Interviewer: The target is a metal dependent phosphohydrolase from Chromatiaceae.

Target sequence: MLHAAHTTIKSVATARSRSYIHQRVTMNDMKLNMQDIARSGHVTRWHSVRCARSQTLAEHHYLVTMIARELMIRILGDELPAETRLQALEYALTHDAPELLTGDLPSPLKHRIAEITGANDPLVRIEREIAPEIAARKSALEGSALALIIKLADLMDGCLFIHEEGIGRHAALVAQKSEAALRQKTEEAQKTFSHLDWSPVMELYSQMRGESGADNRLLFERAQPTG

Starting minibinder sequence: MTEAEREFLRILSEEGFNPEASMILLDWAKEQLEKVRAAGGSAEAMEDKKRKLGRALAAYSPLSPEEIAALYKRLISVLQ

Structure prediction before any mutation:
């Protein structure tokens, strides 16, 4: 009698726990929607680095897309198939959208998880469940010059942000390491796609990092009638 | 799908292009060939097509310019 009652109570608790876990996680409930996209101005980046302001996911996506667009023109020219350009830019615009649900995941953490888990990286699976269309776009670009351009644009956005907004010694170190990563990835791209000229990456970065005089060009862009 | 189109995709698969990129390139190559025919098959139209397809191939592949030129030749010959 006592033994049967104890077993029954334990079994009921186990069944409720399993039911609760099953009800909390459904594959269809995990997919991004436009209400999630509307929150792109709420999710911020750089939580482990002291910055003068937060960078939103919306800001990051926009800047990465604009940088990737410019690099595509300078490295690949303006004569690519329209569908090729569309897929590259749509991926750039949405590449971090799973972070609307996971929160910002810093690159060092993502890299460490990939090292520990190898082929069983749970973040890859979670991202595929959240945004299967984005994962398909990423997969379609894998191994291409376009994928490298988007990765370089992502690194460049990070370099520009931390250089402008970072505060203190740790931020200065992060800025230095970020720039080294940009240079290293550019060198890797040049070796892998040796038939393309990747010099526009650092040229664009230098241009966008322009000193104080560059800021006034927006104010006077119609005041230069020499051409 | 035609036998020529399957061969086009097979050649790209052999060269390491993924299936989605290969379909984009196939559809675009067919469109470029129609533009050449509409322009009367001029040498200028053919050279423009060659340049554009070569750049599209380069966007997906680390092949050298010589290898891309050879690949272009194989791909166009299949569709003609």
């Amino acid at each position: 009698m006592l033994h049967a009652a104890h077993t029954t109570i334990k079994s009921v608790a186990t069944a409720r726990s399993r039911s609760y876990i099953h009800q909390r996680v459904t594959m269809n409930d995990m997919k991004l929607n436009m209400q999630d996209i509307a929150r792109s101005g709420h999710v911020t980046r750089w939580h482990s680095v002291r910055c003068a302001r937060s960078q939103t996911l919306a800001e990051h996506h926009y800047l990465v897309t604009m940088i990737a667009r410019e690099l595509m023109i300078r490295i690949l020219g303006d004569e690519l198939p329209a569908e090729t350009r569309l897929q590259a830019l749509e991926y750039a615009l949405t590449h971090d959208a799973p972070e609307l649900l996971t929160g910002d995941l810093p690159s060092p953490l993502k890299h460490r998880i990939a090292e520990i888990t190898g082929a069983n990286d749970p973040l890859v699976r979670i991202e595929r469940e959240i945004a299967p269309e984005i994962a398909a776009r990423k997969s379609a670009l894998e191994g291409s010059a376009l994928a490298l351009i988007i990765k370089l644009a992502d690194l460049m956005d990070g370099c520009l942000f931390i250089h402008e907004e970072g505060i203190g010694r740790h931020a200065a170190l992060v800025a230095q390491k970020s720039e080294a990563a940009l240079r290293q990835k550019t060198e890797e791209a040049q070796k892998t796609f040796s038939h393309l000229d990747w010099s526009p990456v650092m040229e664009l970065y230098s241009q966008m990092r322009g000193e104080s005089g560059a800021d006034n060009r927006l104010l006077f862009e119609r005041a230069q009638p020499t051409g | 799908m035609t036998e020529a189109e399957r061969e086009f995709l097979r050649i790209l698969s052999e060269e390491g292009f993924n299936p989605e990129a290969s379909m984009i390139l196939l559809d675009w190559a067919k469109e470029q060939l129609e533009k050449v025919r509409a322009a009367g098959g001029s040498a200028e139209a053919m050279e423009d097509k060659k340049r554009k397809l070569g750049r599209a191939l380069a966007a997906y592949s680390p092949l050298s310019p010589e290898e891309i030129a050879a690949l272009y030749k194989r791909l166009i010959s299949v569709l003609q």

Every structure and outcome here is a computed prediction, with no binding measurement behind it.

Suppose we edit the binder's alanine 56 to isoleucine. What happens to binding?

Designer: It probably weakens. Ala56, in the binder's third helix, rests against Pro81 in a target loop. With isoleucine there, the binder has no reliable placement on the target. A likely reading is that this close approach has room for a methyl group but not for a larger, branched side chain.

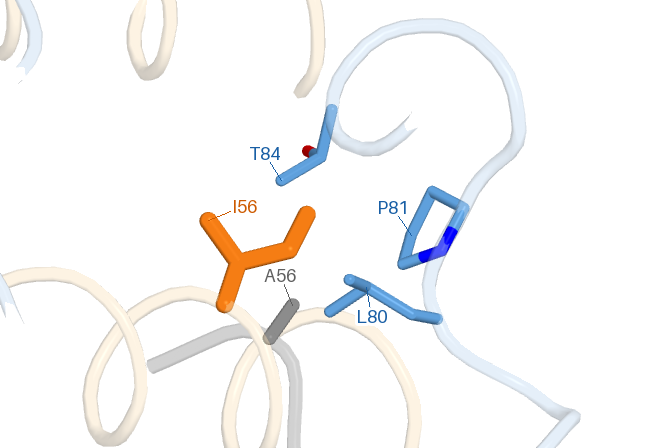
Binder alanine 56 (gray) to isoleucine (orange), with target Leu80, Pro81 and Thr84 in blue. The close-ups each come from a single predicted structure, whose polar contacts are dashed; some don't hold up in repeat predictions, and the text doesn't count them.

Interviewer: Is the isoleucine 68 to methionine variant a poorer binder than the parent, our best design so far?

Designer: No, it is predicted to be equivalent. Ile68, in the binder's fourth helix, only grazes target His195, while the longer, more flexible methionine lies against it. The closer contact brings no evident benefit, so the starting design remains the parent.

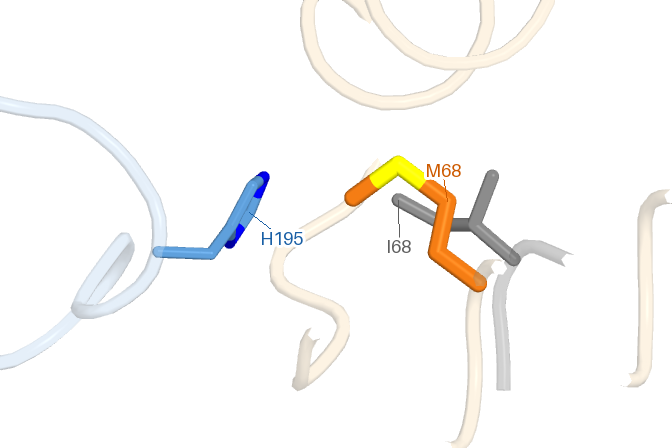
Binder isoleucine 68 to methionine, with target His195.

Interviewer: Is proline 65 to lysine worth pursuing for binding?

Designer: Yes, it is predicted to bind better, and it becomes the parent. Pro65, early in the fourth helix, sits against target His195, which the lysine hardly reaches. Elsewhere, binder Tyr60 gains a hydrogen bond to target Gln87. The benefit may be indirect, with removal of the rigid proline letting the neighboring segment settle differently.

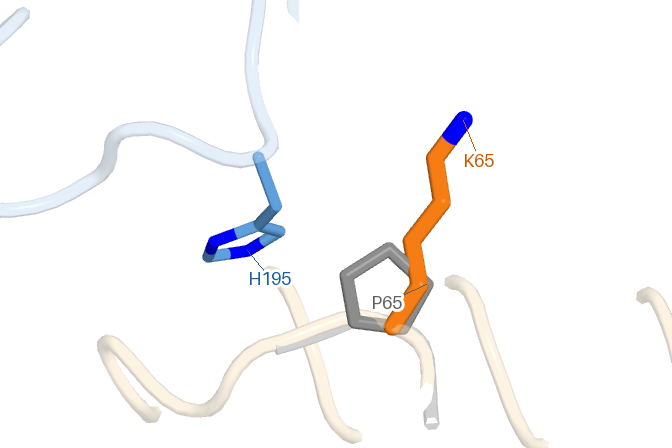
Binder proline 65 to lysine, with target His195.

Interviewer: Tell me whether glutamate 20 to tryptophan, together with tryptophan 28 to methionine, leaves binding better or worse.

Designer: Far worse, by prediction. Both sit in the binder's second helix, where Glu20 touches target Ala140 and Trp28 lies against target Pro81. The variant finds no convincing binding position. Added bulk at 20 or the lost aromatic ring at 28 could be responsible, but this step cannot separate them.

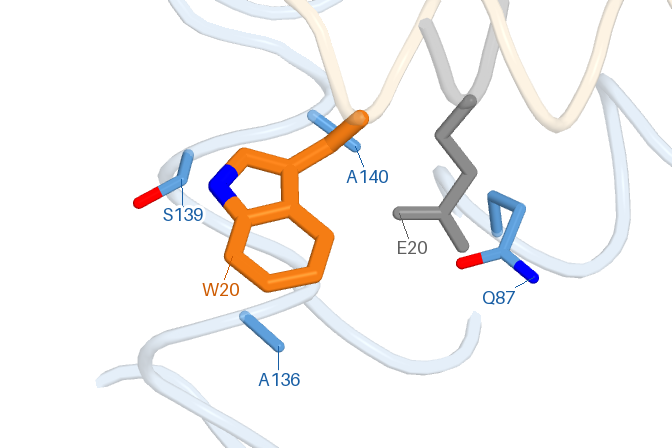
Binder glutamate 20 to tryptophan, with target Gln87, Ala136, Ser139 and Ala140.

Interviewer: Would the lysine 73 to glutamate variant outcompete the parent for the target?

Designer: Plausibly not; they are modelled as evenly matched. Neither residue at this fourth-helix position keeps in contact with the target, which may be why reversing the charge matters so little. The parent stays.

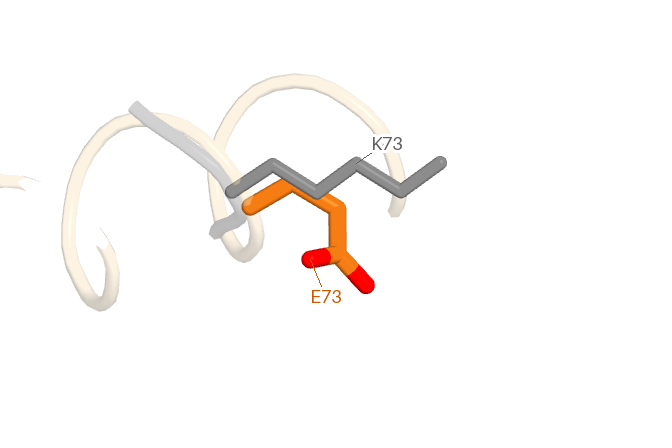
Binder lysine 73 to glutamate, with no target residue close enough to draw.

Interviewer: Suppose tryptophan 28 to tyrosine and lysine 52 to glutamate go in together. What happens?

Designer: Predicted binding weakens sharply. In the parent, Trp28 meets target Pro81, and Lys52, in the third helix, meets target Glu79. The variant has no dependable placement. Tyrosine offers a smaller ring, and glutamate would put a negative charge beside another, so either edit could contribute.

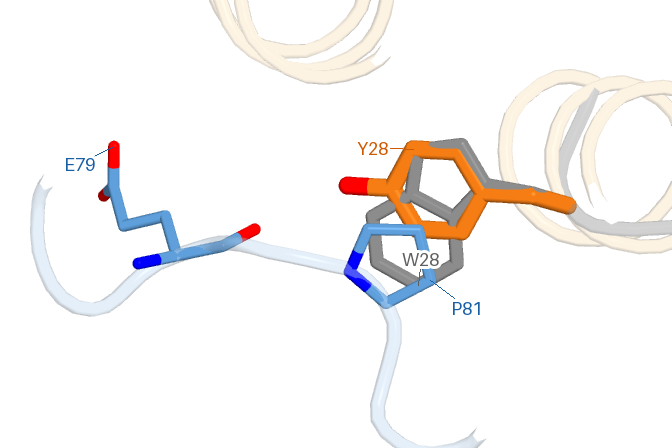
Binder tryptophan 28 to tyrosine, with the variant laid onto the parent's pose beside target Glu79 and Pro81.

Interviewer: Does glutamate 20 to leucine make a poorer binder than the parent?

Designer: Yes, a much poorer one in the prediction. Leucine touches target Ala140 just as glutamate does, so the contacts don't explain the drop. The position may need a charged or polar side chain, which would also fit the earlier variant with tryptophan there.

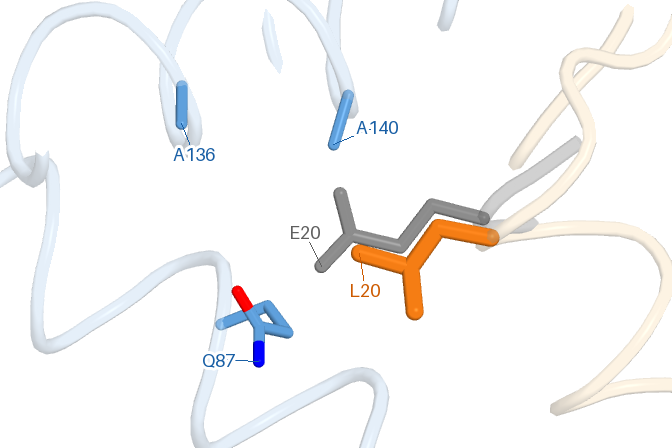
Binder glutamate 20 to leucine, with target Gln87, Ala136 and Ala140.

Interviewer: Is isoleucine 76 to phenylalanine worth pursuing?

Designer: Not for binding, which is expected to be unchanged. Neither side chain at this spot in the binder's fourth helix has a lasting target contact. The salt bridge from binder Arg51 to target Glu79 disappears without evident cost, suggesting that it is not essential. The parent keeps isoleucine.

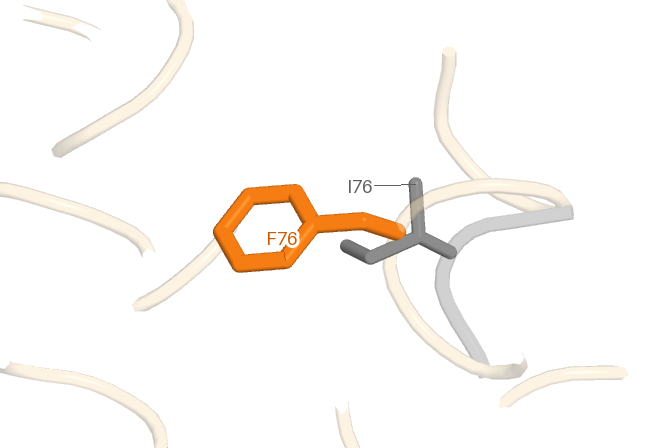
Binder isoleucine 76 to phenylalanine, with no target residue near enough to show.

Interviewer: Tell me whether tryptophan 28 to tyrosine plus tyrosine 60 to threonine binds better or worse than the parent.

Designer: Much worse, as computed. The parent's Trp28 covers target Pro81, while its Tyr60, in the third helix, hydrogen bonds to target Thr84 and Gln87 and nestles against target Thr84 and Leu146. With both side chains made smaller, no clear binding arrangement emerges. This step alone cannot apportion the loss.

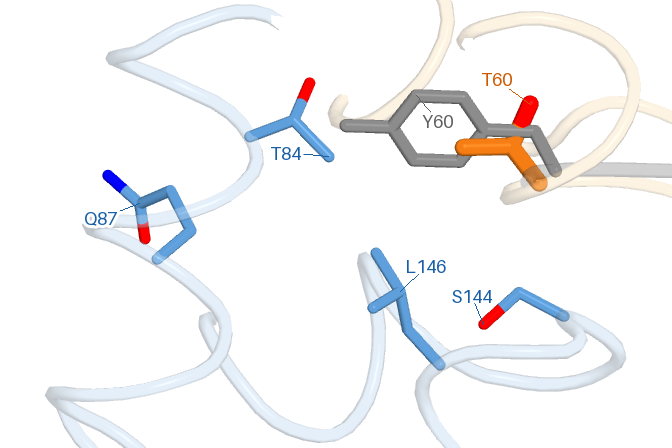
Binder tyrosine 60 to threonine, with target Thr84, Gln87, Ser144 and Leu146.

Interviewer: Would the arginine 55 to proline variant outcompete the parent?

Designer: No, it is predicted to lose. Binder Arg55 hydrogen bonds to the backbone of target Leu76, whereas proline only brushes target Leu76 and Leu80. Binder Lys52 also loses contact with target Glu79, and binder Tyr60 loses its hydrogen bond to target Thr84. Binder Ile24 gains contact with target Gln87, and binder Asp48 is no longer near the like-charged target Glu79, but these apparently don't compensate. Proline lacks a backbone amide hydrogen, so it may distort the third helix and shift its neighbors.

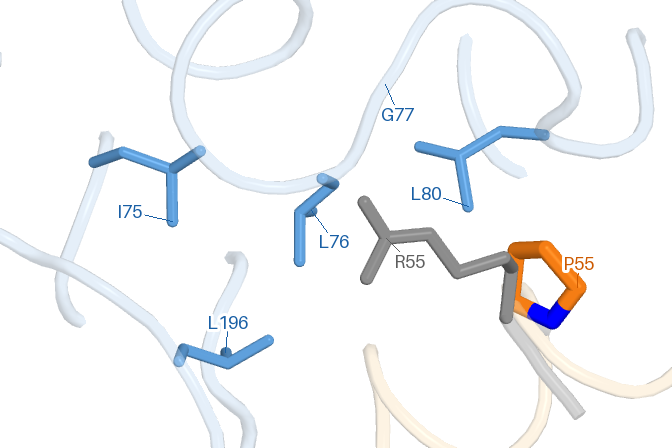
Binder arginine 55 to proline, with target Ile75, Leu76, Gly77, Leu80 and Leu196.

Interviewer: Suppose tyrosine 60 to threonine is the only edit. What happens to binding?

Designer: It likely weakens a great deal. The binder can no longer be placed with confidence, even with its Trp28 intact. Threonine keeps a hydroxyl, but is probably too short to reach target Thr84 and Gln87, and it has no ring to lay against target Leu146.

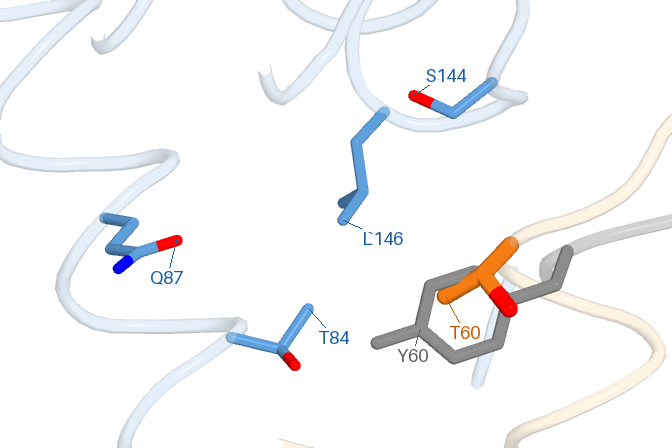
Binder tyrosine 60 to threonine, beside target Thr84, Gln87, Ser144 and Leu146.

Interviewer: Does tryptophan 28 to tyrosine, on its own, give a poorer binder?

Designer: Yes, it is modelled as far poorer. Tyrosine still meets target Pro81, and binder Ile24 gains contact with target Gln87. However, binder Tyr60 loses its hydrogen bond to that glutamine, and binder Pro62 parts from target Thr192. I infer that tryptophan's broad double ring helps seat the whole interface in a way a single ring cannot.

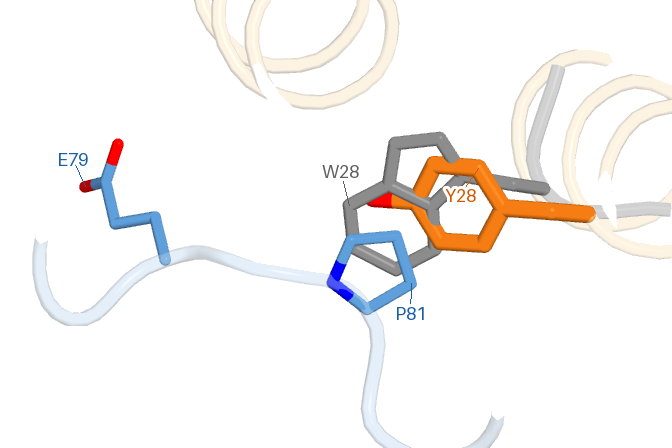
Binder tryptophan 28 to tyrosine, with target Glu79 and Pro81.

Interviewer: Is leucine 63 to valine worth pursuing for binding?

Designer: No, it is expected to bind far worse. Leu63, in the loop between the binder's third and fourth helices, hydrogen bonds through its backbone to target His195. The valine variant has no trustworthy placement. Valine has the same backbone groups, so that contact doesn't directly explain the result. Its shorter side chain, branched nearer the backbone, may alter the loop's shape or internal packing.

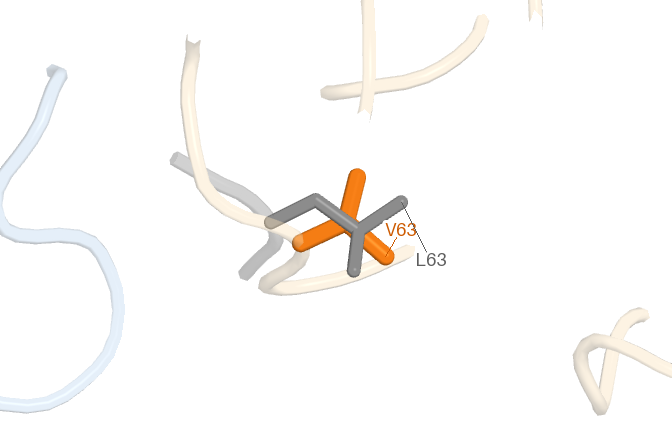
Binder leucine 63 to valine, with no target residue close enough to draw.

Interviewer: Tell me whether tyrosine 60 to phenylalanine with leucine 63 to serine leaves binding better or worse.

Designer: Far worse in the prediction, with no well-defined complex. Phenylalanine lacks the hydroxyl that bonds to target Thr84 and Gln87. Serine removes hydrophobic bulk from the binder loop whose backbone bonds to target His195. Either could matter, so this doesn't establish that the hydroxyl itself is essential.

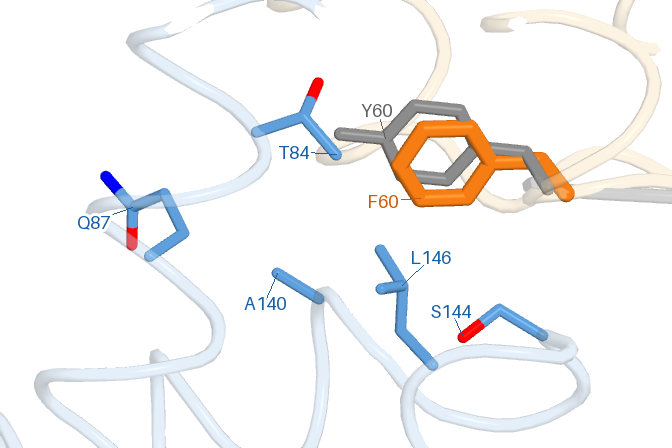
Binder tyrosine 60 to phenylalanine, with target Thr84, Gln87, Ala140, Ser144 and Leu146.

Interviewer: Would a variant with alanine 69 to arginine and lysine 73 to glutamate outcompete the parent?

Designer: Yes, the prediction suggests it would, and both edits carry forward. Neither position holds a target contact before or after, and binder Pro62 loses contact with target Thr192, so the contacts leave the gain unexplained. The glutamate alone makes little difference, which points to the arginine or the pairing. Opposite charges four residues apart can form a salt bridge, and that might steady the fourth helix.

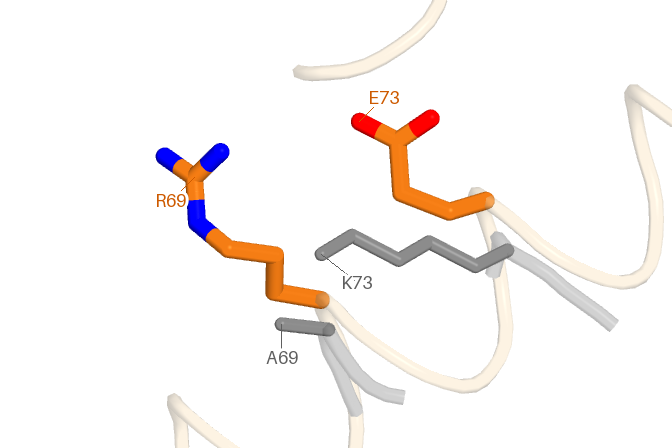
Binder alanine 69 to arginine and lysine 73 to glutamate, with no target residue near enough to show.

Interviewer: Suppose lysine 49 to alanine is introduced into that parent. What happens?

Designer: Binding likely improves, and this variant becomes the parent. Neither residue at this third-helix position engages the target consistently. Yet binder Trp28 gains contact with target Leu80, and binder Pro62 regains target Thr192. Alanine favors helices, so it may help the binder hold a shape that fits more closely.

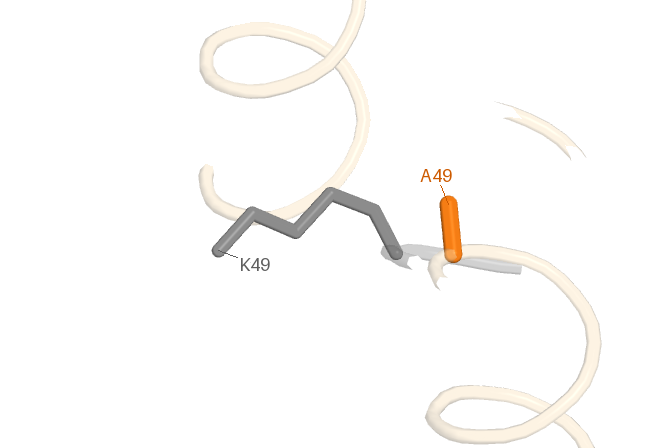
Binder lysine 49 to alanine, with no target residue close enough to draw.

Interviewer: Is the variant with isoleucine 24 to tryptophan and tryptophan 28 to tyrosine a poorer binder than the parent?

Designer: Yes, it is computed to be far poorer. From the binder's second helix, Ile24 rests on target Pro81 and Glu83, and Trp28 spans target Glu79, Leu80 and Pro81. The variant's position on the target is uncertain. Tyrosine at 28 is already costly in an earlier parent, and a tryptophan one turn away doesn't rescue it. Whether that tryptophan does harm of its own is unresolved.

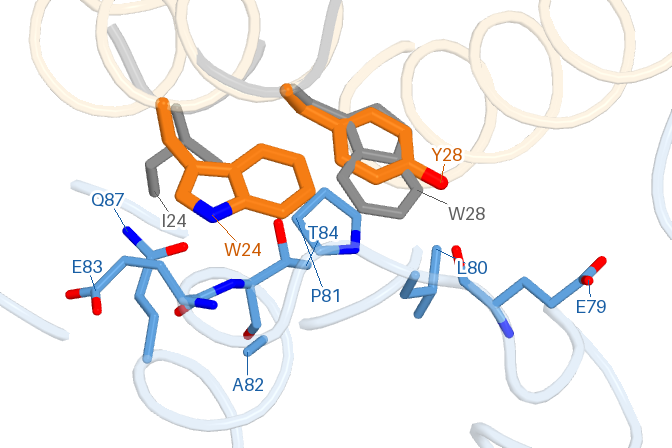
Binder isoleucine 24 to tryptophan and tryptophan 28 to tyrosine, laid onto the parent's pose, with target residues including Glu79, Leu80, Pro81 and Glu83.

Interviewer: Which design comes out best overall?

Designer: The one carrying proline 65 to lysine, alanine 69 to arginine, lysine 73 to glutamate and lysine 49 to alanine. It is predicted to bind far better than the start, with a confidently modelled interface.

Its sequence: MTEAEREFLRILSEEGFNPEASMILLDWAKEQLEKVRAAGGSAEAMEDAKRKLGRALAAYSPLSKEEIRALYERLISVLQ

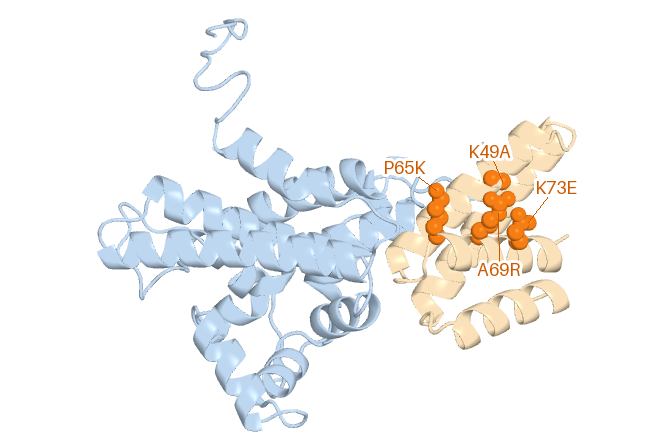
The whole final complex, with the target pale blue, the binder pale orange and side chains that differ from the start as orange spheres.

Interviewer: What does this target want from a binder?

Designer: The predictions favor two large aromatic anchors: tryptophan at binder position 28, across the target loop from Glu79 to Pro81, and tyrosine at 60, against target Leu146 and hydrogen bonded to target Thr84 and Gln87. They also favor a small alanine at 56 facing target Pro81, along with glutamate at 20 and leucine at 63, although those two have no steady target contact in the best design.

Around these, binder Ile24 meets target Pro81 and Glu83, binder Arg51 and Lys52 offer positive charge to target Glu79, binder Arg55 lies against target Leu76, and binder Pro62 rests on target Thr192 and Phe193. Binder Asn18 and Ala59 hydrogen bond to the target backbone at Ala140 and Ala145, respectively.

The predictions disfavor shrinking either anchor, and putting isoleucine at 56, proline at 55, leucine at 20 or valine at 63. They favor keeping the central contacts and editing positions at the edge of the interface or outside it, where a change may help the binder present those contacts better.